# Antibody substitutions against a Microcystis pentapeptide repeat protein

The target is a pentapeptide repeat protein from Microcystis, possibly a single domain of it.

Target sequence: MQGDQKAVQHNYATPQNLAEAAQEIQQLISQLAQTYPTNTEIEKQTFVAQVDAEIKKNSRLRSILITGGIELIKVLCPPLGIPIEMGKKWLETANLSD

Starting antibody Fv, with each chain numbered sequentially: VH: EVQLQESGAELMKPGASVKISCKATGYDVSIHGIEWIKQRPGHSLEWIGEIIQGLGLTYYNEKVKGKVTFTADASSNTAYMQLSSLTSEDSAVYYCARETIEGRYWGQGTTLTVSS VL: DIELTQSPATLSVTPGDSVSLSCRASQSIYKSLHWYQQKSHESPRLLIKYADELMSGIPSRFSGSGSGTDFTLSINSVETEDFGVYFCQQGLGRLTTFGGGTKLDIK

Computed backbone of the complex, before any changes:
Amino acid sequence: MQGDQKAVQHNYATPQNLAEAAQEIQQLISQLAQTYPTNTEIEKQTFVAQVDAEIKKNSRLRSILITGGIELIKVLCPPLGIPIEMGKKWLETANLSD
Amino acid sequence: EVQLQESGAELMKPGASVKISCKATGYDVSIHGIEWIKQRPGHSLEWIGEIIQGLGLTYYNEKVKGKVTFTADASSNTAYMQLSSLTSEDSAVYYCARETIEGRYWGQGTTLTVSS
Amino acid sequence: DIELTQSPATLSVTPGDSVSLSCRASQSIYKSLHWYQQKSHESPRLLIKYADELMSGIPSRFSGSGSGTDFTLSINSVETEDFGVYFCQQGLGRLTTFGGGTKLDIK
Repeated sequence: MQGDQKAVQHNYATPQNLAEAAQEIQQLISQLAQTYPTNTEIEKQTFVAQVDAEIKKNSRLRSILITGGIELIKVLCPPLGIPIEMGKKWLETANLSD
Repeated sequence: EVQLQESGAELMKPGASVKISCKATGYDVSIHGIEWIKQRPGHSLEWIGEIIQGLGLTYYNEKVKGKVTFTADASSNTAYMQLSSLTSEDSAVYYCARETIEGRYWGQGTTLTVSS
Repeated sequence: DIELTQSPATLSVTPGDSVSLSCRASQSIYKSLHWYQQKSHESPRLLIKYADELMSGIPSRFSGSGSGTDFTLSINSVETEDFGVYFCQQGLGRLTTFGGGTKLDIK
């Protein structure tokens, strides 16, 4: 009988790791901002949908969002021109897709 | 389960300062945020602000700028709000809260009475 | 700042009555409007998120509707445990704001 396997964890729960996660996800999402502007209401909705699509197919993005929680949304959204409440729905997508 | 336990009621004189504590269990207050919310008797809820220590960020409602200071202590998993230069307008119940996508977990509230 | 205006300030009803509470925002907040109930000496309790999403454990006699600037909380057949104060809340930007509240009193 095989013993317990060693678990490898990436710890995003420390203060340093949260700041690194914020930086990383800003870089990942800013590439979308080059293609999908956020000036009008329709553009904001389109951008939110594109980020949702990325969340569904990108397990690293999901892991970062789940670890950073709502606090991460609060720093991501203002520079992107996205209302914070719209960005909070991304956490729902990440949890459901996981 | 997230639980927030606030410090006990305070009776203070005008001009004094007070520090209200909020001890968290079920999550790490040094990483995730804590909000503070004021409610004067017979009045609505007023959001004071939040501290997100893991990102080095603090947000204050502009209406309370200079009145409040937020801190947090990782070793005790406790957040603090200090109110300075107390007046009768500071008499209220003060809640700490943890916002999540499922809603808020609320402390039980700390009653502050400022009376001469 | 986004202001939320609730009406009426007080609503006196008999158990079994159906009621509607209004919340109006000073600018569009889309569906980013949440409803809380607060009973005497208790912390607020979230009833409805995003205008119309009923929270788990909240009785189905509660419902919400609206988008943009005009929002309604409805209670079908008020029960005695429903008396208290109801607040709407938005957090579209960094500043969270609450409405002035509607007190639901027994007649």

All structures and binding effects described here are computed predictions, not experimental measurements.

## The CDR3 loops and heavy-chain CDR1

The first candidate changes light-chain Gly91 to Lys, and predicted affinity decreases. This CDR3 glycine only grazes target Ile84 and Glu85, and with lysine the complex cannot be modelled reliably. A positive charge near Glu85 looks attractive, but there may be no room for a long side chain. The starting design remains the current lead.

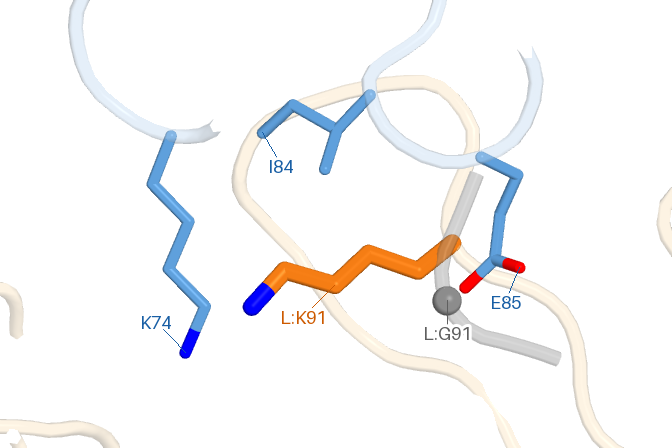
Light-chain Gly91 to Lys near target Lys74, Ile84 and Glu85, with the old side chain gray, the new one orange and target residues blue. In every panel, a dashed line is a polar contact in that particular model; the text follows the consensus of the predictions, so the two can differ.

Heavy-chain Gly33 to Ala, in CDR1, is predicted to be neutral. The backbone hydrogen bond to target Glu71 survives, and the new methyl group touches that residue. However, heavy-chain His32, Leu55 and Arg98 lose interactions with Glu71, which may cancel any benefit. Glycine stays.

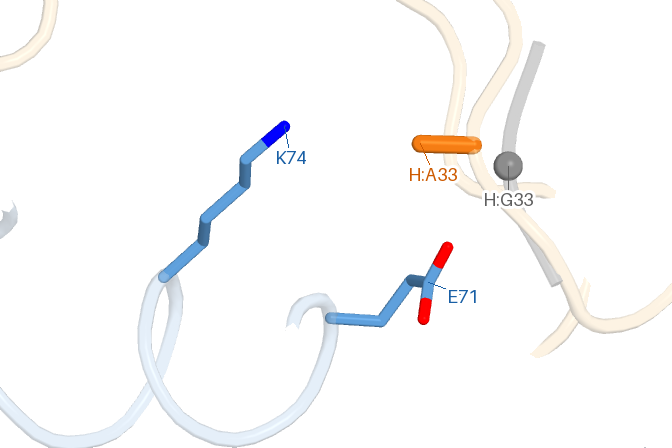
Heavy-chain Gly33 to Ala beside target Glu71 and Lys74.

With heavy-chain Glu99 to Asn, predicted affinity decreases sharply. This CDR3 glutamate rests against target Ile70 and forms salt bridges with target Lys74 and Lys88, despite lying near the like-charged target Glu85. The asparagine candidate has no dependable binding geometry, plausibly because a shorter, neutral amide cannot hold the lysines.

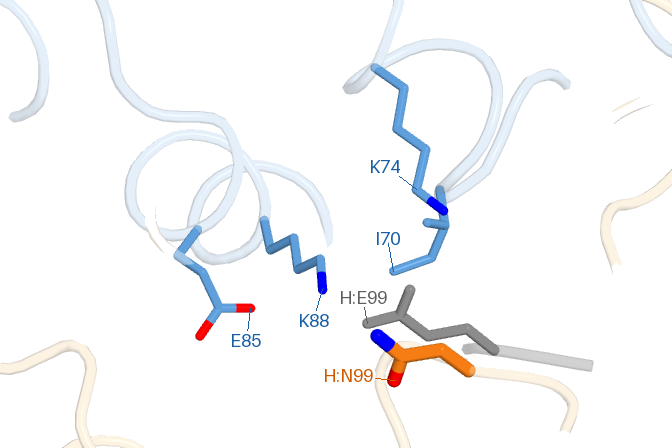
Heavy-chain Glu99 to Asn among target Ile70, Lys74, Glu85 and Lys88.

Heavy-chain Glu99 to His is predicted to be damaging, though less severely. The placement of the antibody is again uncertain. Histidine can form hydrogen bonds but lacks the negative charge that the target lysines appear to need, so the current lead keeps Glu99.

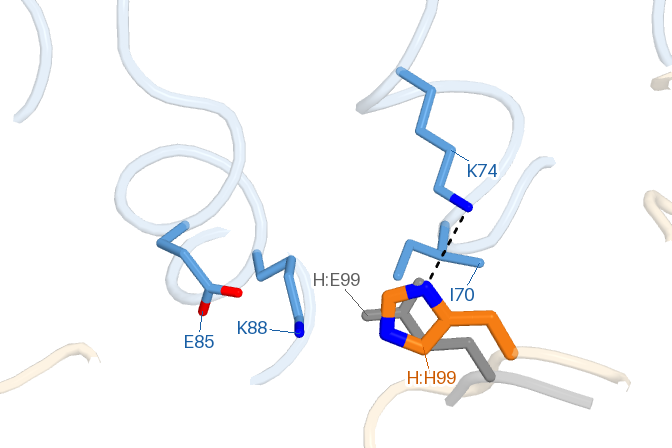
Heavy-chain Glu99 to His among target Ile70, Lys74, Glu85 and Lys88.

## Light-chain CDR2

Changing light-chain Tyr50 to Trp leaves predicted affinity essentially unchanged. Tyrosine lies against target Glu85, and the larger indole also reaches target Lys89. The extra contact brings no evident advantage, and the substitution is not adopted.

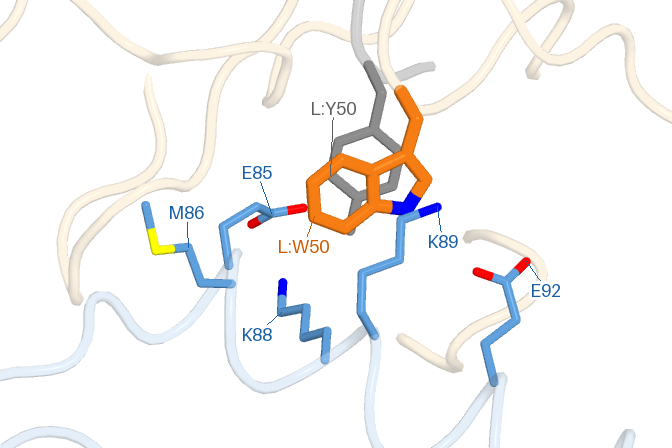
Light-chain Tyr50 to Trp with target Glu85, Met86, Lys88, Lys89 and Glu92.

Light-chain Glu53 to Ile is predicted to be tolerated, without improving on the current lead. The salt bridge to target Lys89 disappears and isoleucine finds no lasting partner, while light-chain Arg94 gains contact with target Ile84. This ion pair seems more dispensable than those of heavy-chain Glu99, but Glu53 is retained.

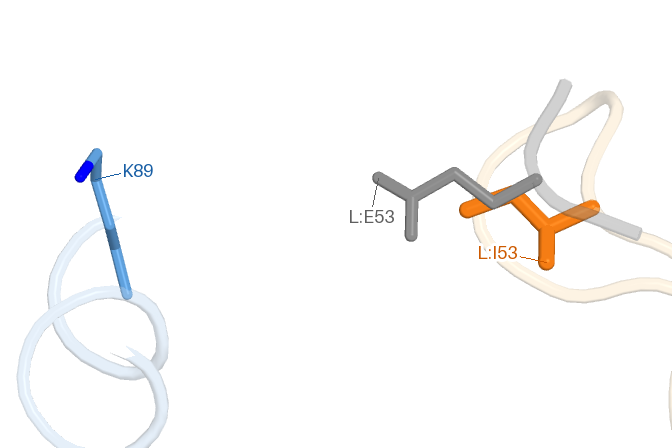
Light-chain Glu53 to Ile near target Lys89.

## The loops around target Lys74 and Ile84

Predicted affinity holds steady when heavy-chain Gly33 changes to Leu. Leucine keeps the backbone hydrogen bond to target Glu71 and lays its side chain against Glu71 and Lys74. Heavy-chain Ile52 and Leu55 gain contacts with target Lys74 and Ala19, respectively, but heavy-chain Arg98 loses its salt bridge to Glu71. The effects may balance, and the candidate is set aside.

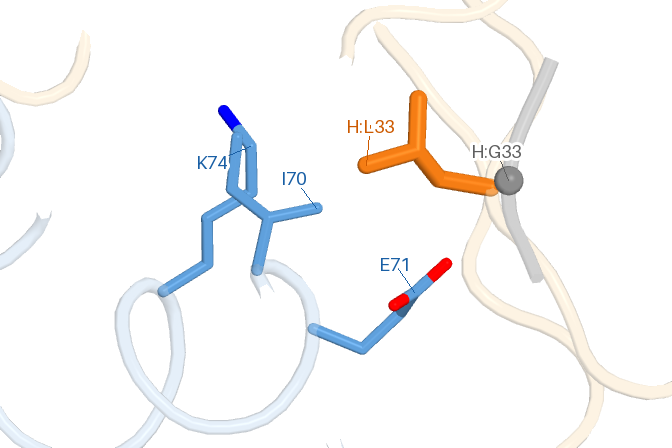
Heavy-chain Gly33 to Leu with target Ile70, Glu71 and Lys74.

Heavy-chain Glu99 to Arg is predicted to be severely damaging. No reliable complex emerges once a positive charge replaces the partner of target Lys74 and Lys88. Repulsion may contribute, but Asn, His and Arg all remove the carboxylate, which is the likeliest shared cause of their predicted losses.

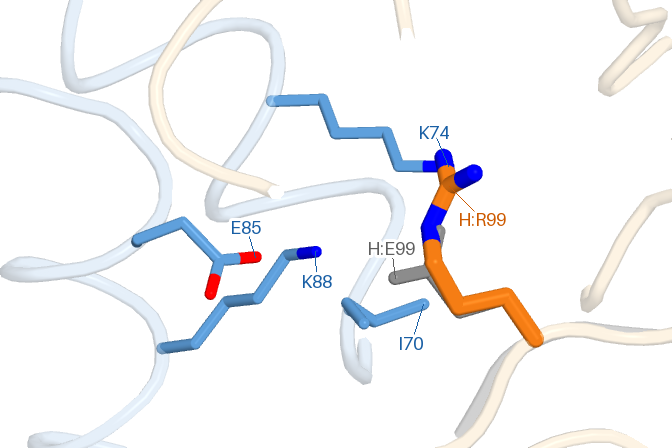
Heavy-chain Glu99 to Arg, laid onto the earlier design's pose, with target Ile70, Lys74, Glu85 and Lys88.

For light-chain Gly93 to Met, predicted affinity increases. Glycine at this CDR3 position scarcely reaches target Ile84, whereas methionine settles against target Pro83. Neighbouring light-chain Leu92 also gains a backbone-to-backbone hydrogen bond with target Glu85. The flexible, nonpolar side chain probably covers the proline ring and helps align the two backbones. This candidate becomes the current lead.

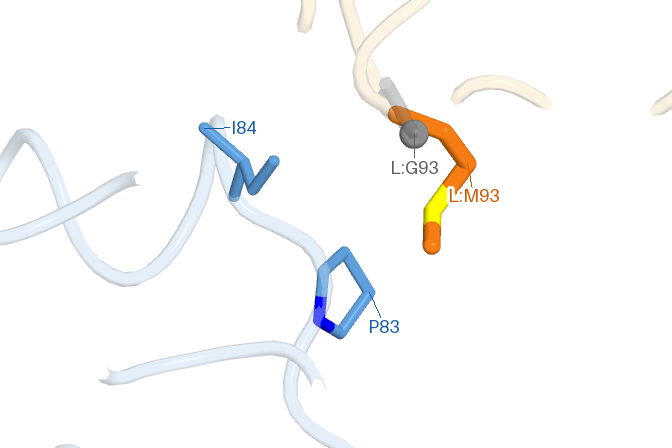
Light-chain Gly93 to Met beside target Pro83 and Ile84.

## The CDR1 loops and heavy-chain CDR2

Replacing light-chain Ser32 with Pro is predicted to be damaging. Both residues contact target Glu85 from CDR1, but with proline the backbone hydrogen bond from light-chain Leu92 to Glu85 is lost, while light-chain Tyr50 gains a hydrogen bond to it. The rigid, nonpolar ring may disturb the arrangement around this glutamate. Serine stays.

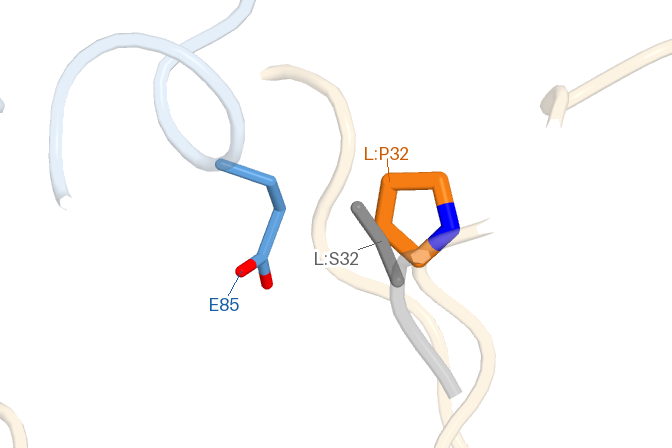
Light-chain Ser32 to Pro beside target Glu85.

Heavy-chain Asp28 to Pro makes little difference to predicted affinity. This CDR1 aspartate has no persistent target partner, and proline adds a contact with target Gln9. That contact is probably too peripheral to matter, so the current lead stands.

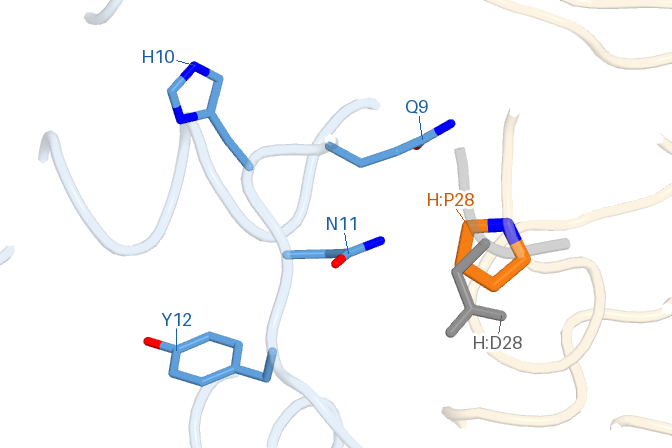
Heavy-chain Asp28 to Pro near target Gln9, His10, Asn11 and Tyr12.

Predicted affinity decreases with heavy-chain Ile52 to Tyr, in CDR2. In the current lead, isoleucine touches target Glu71 and Lys74; tyrosine keeps only Glu71, and the antibody shifts. Heavy-chain Glu50, Leu55 and Glu99 lose their packing against target Lys74, Val75 and Ile70, respectively, although light-chain Tyr50 gains a hydrogen bond to target Glu85. The ring seems too bulky for this site, and isoleucine is kept.

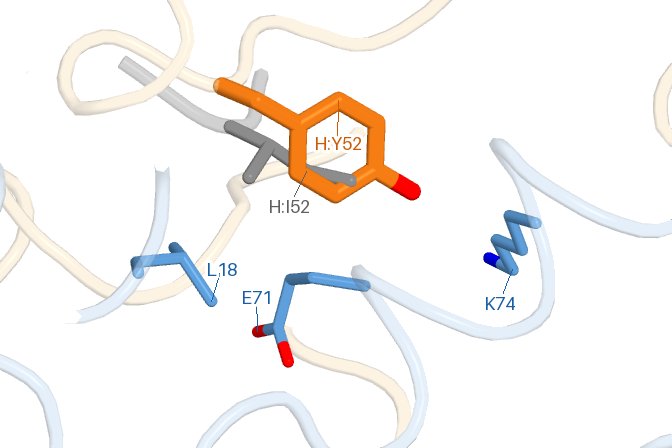
Heavy-chain Ile52 to Tyr with target Leu18, Glu71 and Lys74.

Heavy-chain Gly33 to Phe is predicted to be advantageous. In the current lead, glycine makes only marginal contact with target Glu71. Phenylalanine forms the backbone hydrogen bond to it and lies against both Glu71 and Lys74, while heavy-chain Leu55 exchanges target Glu71 and Val75 for Pro15.

A flat ring may cover the aliphatic stems of these charged residues especially well. Yet leucine reaches the same partners without a predicted gain, and is tested before light-chain Met93 is present, so contacts alone do not explain the difference. Phe33 joins Met93 in the current lead.

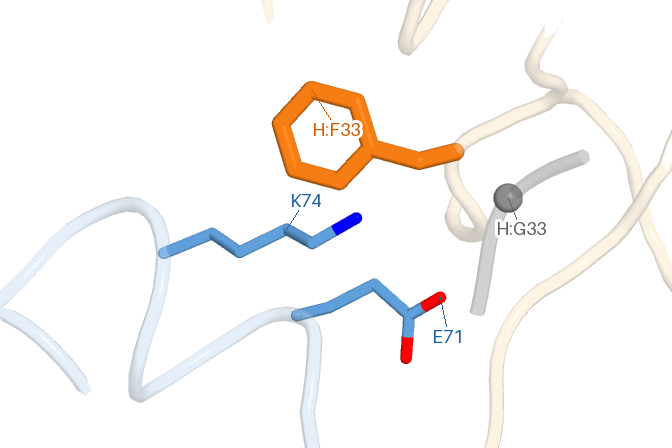
Heavy-chain Gly33 to Phe beside target Glu71 and Lys74.

When light-chain Ser32 changes to Val, predicted affinity decreases. Valine still touches target Glu85, but light-chain His34 loses its hydrogen bond to that residue. Valine and proline each cost a neighbour its bond to Glu85, suggesting that a small polar residue fits best here. Serine is retained.

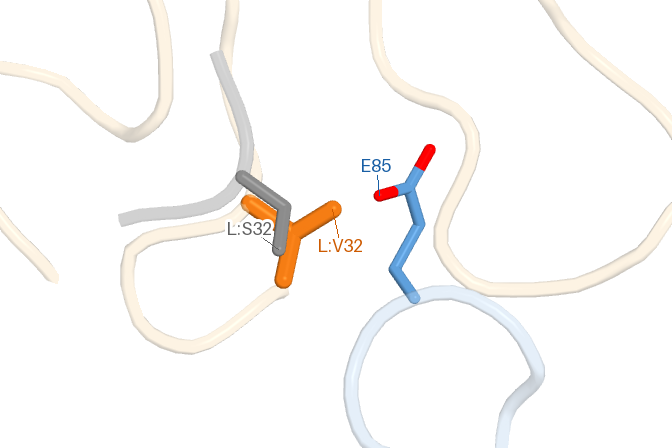
Light-chain Ser32 to Val beside target Glu85.

Heavy-chain Leu55 to Arg brings a large decrease in predicted affinity. This CDR2 leucine sits against target Pro15 and Leu18, whereas the arginine candidate cannot be placed with confidence. A charged guanidinium group is probably a poor match for that nonpolar patch, and leucine stays.

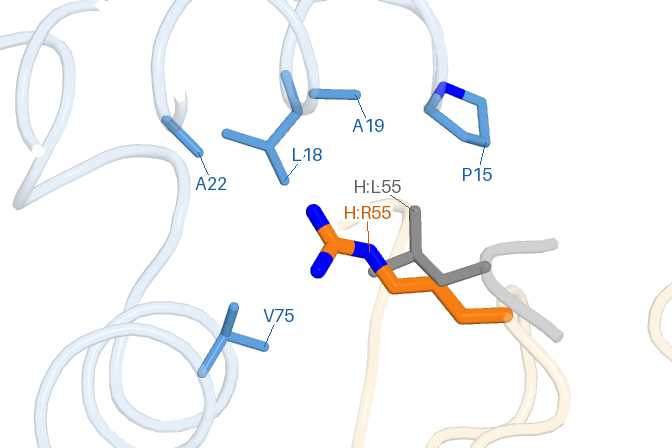
Heavy-chain Leu55 to Arg with target Pro15, Leu18, Ala19, Ala22 and Val75.

## The light chain around target Glu85 and Met86

Light-chain Tyr50 to Met is predicted to be tolerated, with no net gain. Tyrosine now donates a hydrogen bond to the backbone of target Glu85 and contacts Glu85 and Lys89; methionine keeps only the Glu85 contact. Light-chain Glu53 loses its salt bridge to Lys89, but light-chain Ser32 gains a hydrogen bond to Glu85. Heavy-chain Ile101 moves from target Leu91 to Lys88, and heavy-chain Glu99 no longer lies close to Glu85. These changes may offset one another, and tyrosine remains.

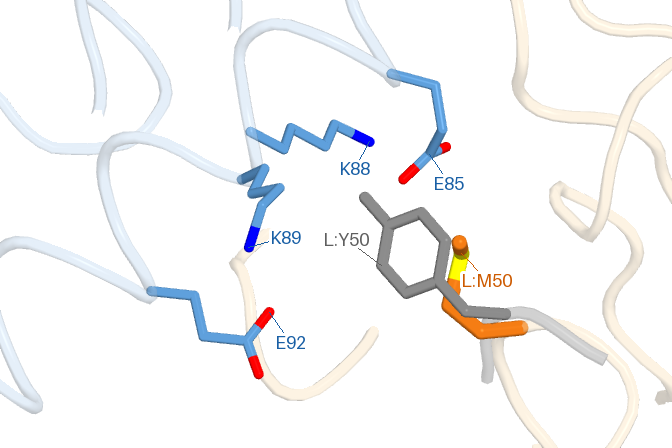
Light-chain Tyr50 to Met with target Glu85, Lys88, Lys89 and Glu92.

Changing light-chain Tyr30 to Trp increases predicted affinity. This CDR1 tyrosine hydrogen-bonds to target Glu41 and touches target Met86. Tryptophan gives up that bond but spans Met86 and target Gln45, while light-chain Ser28 and Ser32 gain hydrogen bonds to target Glu41 and Glu85, respectively. The broader ring probably covers more surface while the serines meet the polar needs. Trp30 is carried forward.

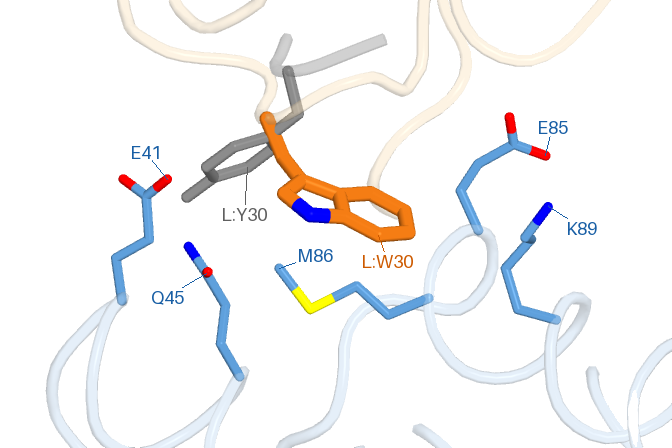
Light-chain Tyr30 to Trp with target Glu41, Gln45, Glu85, Met86 and Lys89.

## The assembled interface

The best design overall combines heavy-chain Phe33 with light-chain Trp30 and Met93. Its predicted affinity is far higher than that of the starting design, and its interface is modelled with confidence.

Final sequences: VH: EVQLQESGAELMKPGASVKISCKATGYDVSIHFIEWIKQRPGHSLEWIGEIIQGLGLTYYNEKVKGKVTFTADASSNTAYMQLSSLTSEDSAVYYCARETIEGRYWGQGTTLTVSS VL: DIELTQSPATLSVTPGDSVSLSCRASQSIWKSLHWYQQKSHESPRLLIKYADELMSGIPSRFSGSGSGTDFTLSINSVETEDFGVYFCQQGLMRLTTFGGGTKLDIK

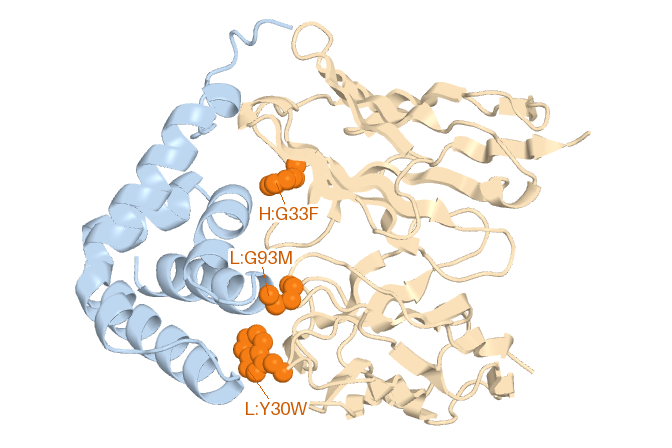
The whole final complex, with the target pale blue, the antibody pale orange and side chains that differ from the start as orange spheres.

## What this target wants from a binder

The predictions favor a carboxylate at heavy-chain position 99, pairing with target Lys74 and Lys88, with heavy-chain Glu50 also engaging Lys74. Nearby they favor an aromatic ring at heavy-chain position 33 against target Glu71 and Lys74, and aliphatic residues at heavy-chain positions 52 and 55, the latter facing target Pro15.

On the light chain, they favor a broad aromatic at position 30 over target Gln45 and Met86, and a flexible nonpolar side chain at 93 against target Pro83. Target Glu85 is best served by hydrogen bonds from light-chain Ser32, His34 and the Leu92 backbone. Light-chain positions 50 and 53 and heavy-chain position 28 appear more permissive.

The predictions argue against removing the negative charge of heavy-chain Glu99, or placing arginine at heavy-chain 55, tyrosine at heavy-chain 52, lysine at light-chain 91, or proline or valine at light-chain 32. They favor added bulk where it covers target surface while preserving the salt bridges to Lys74 and Lys88 and the hydrogen bonds around Glu85.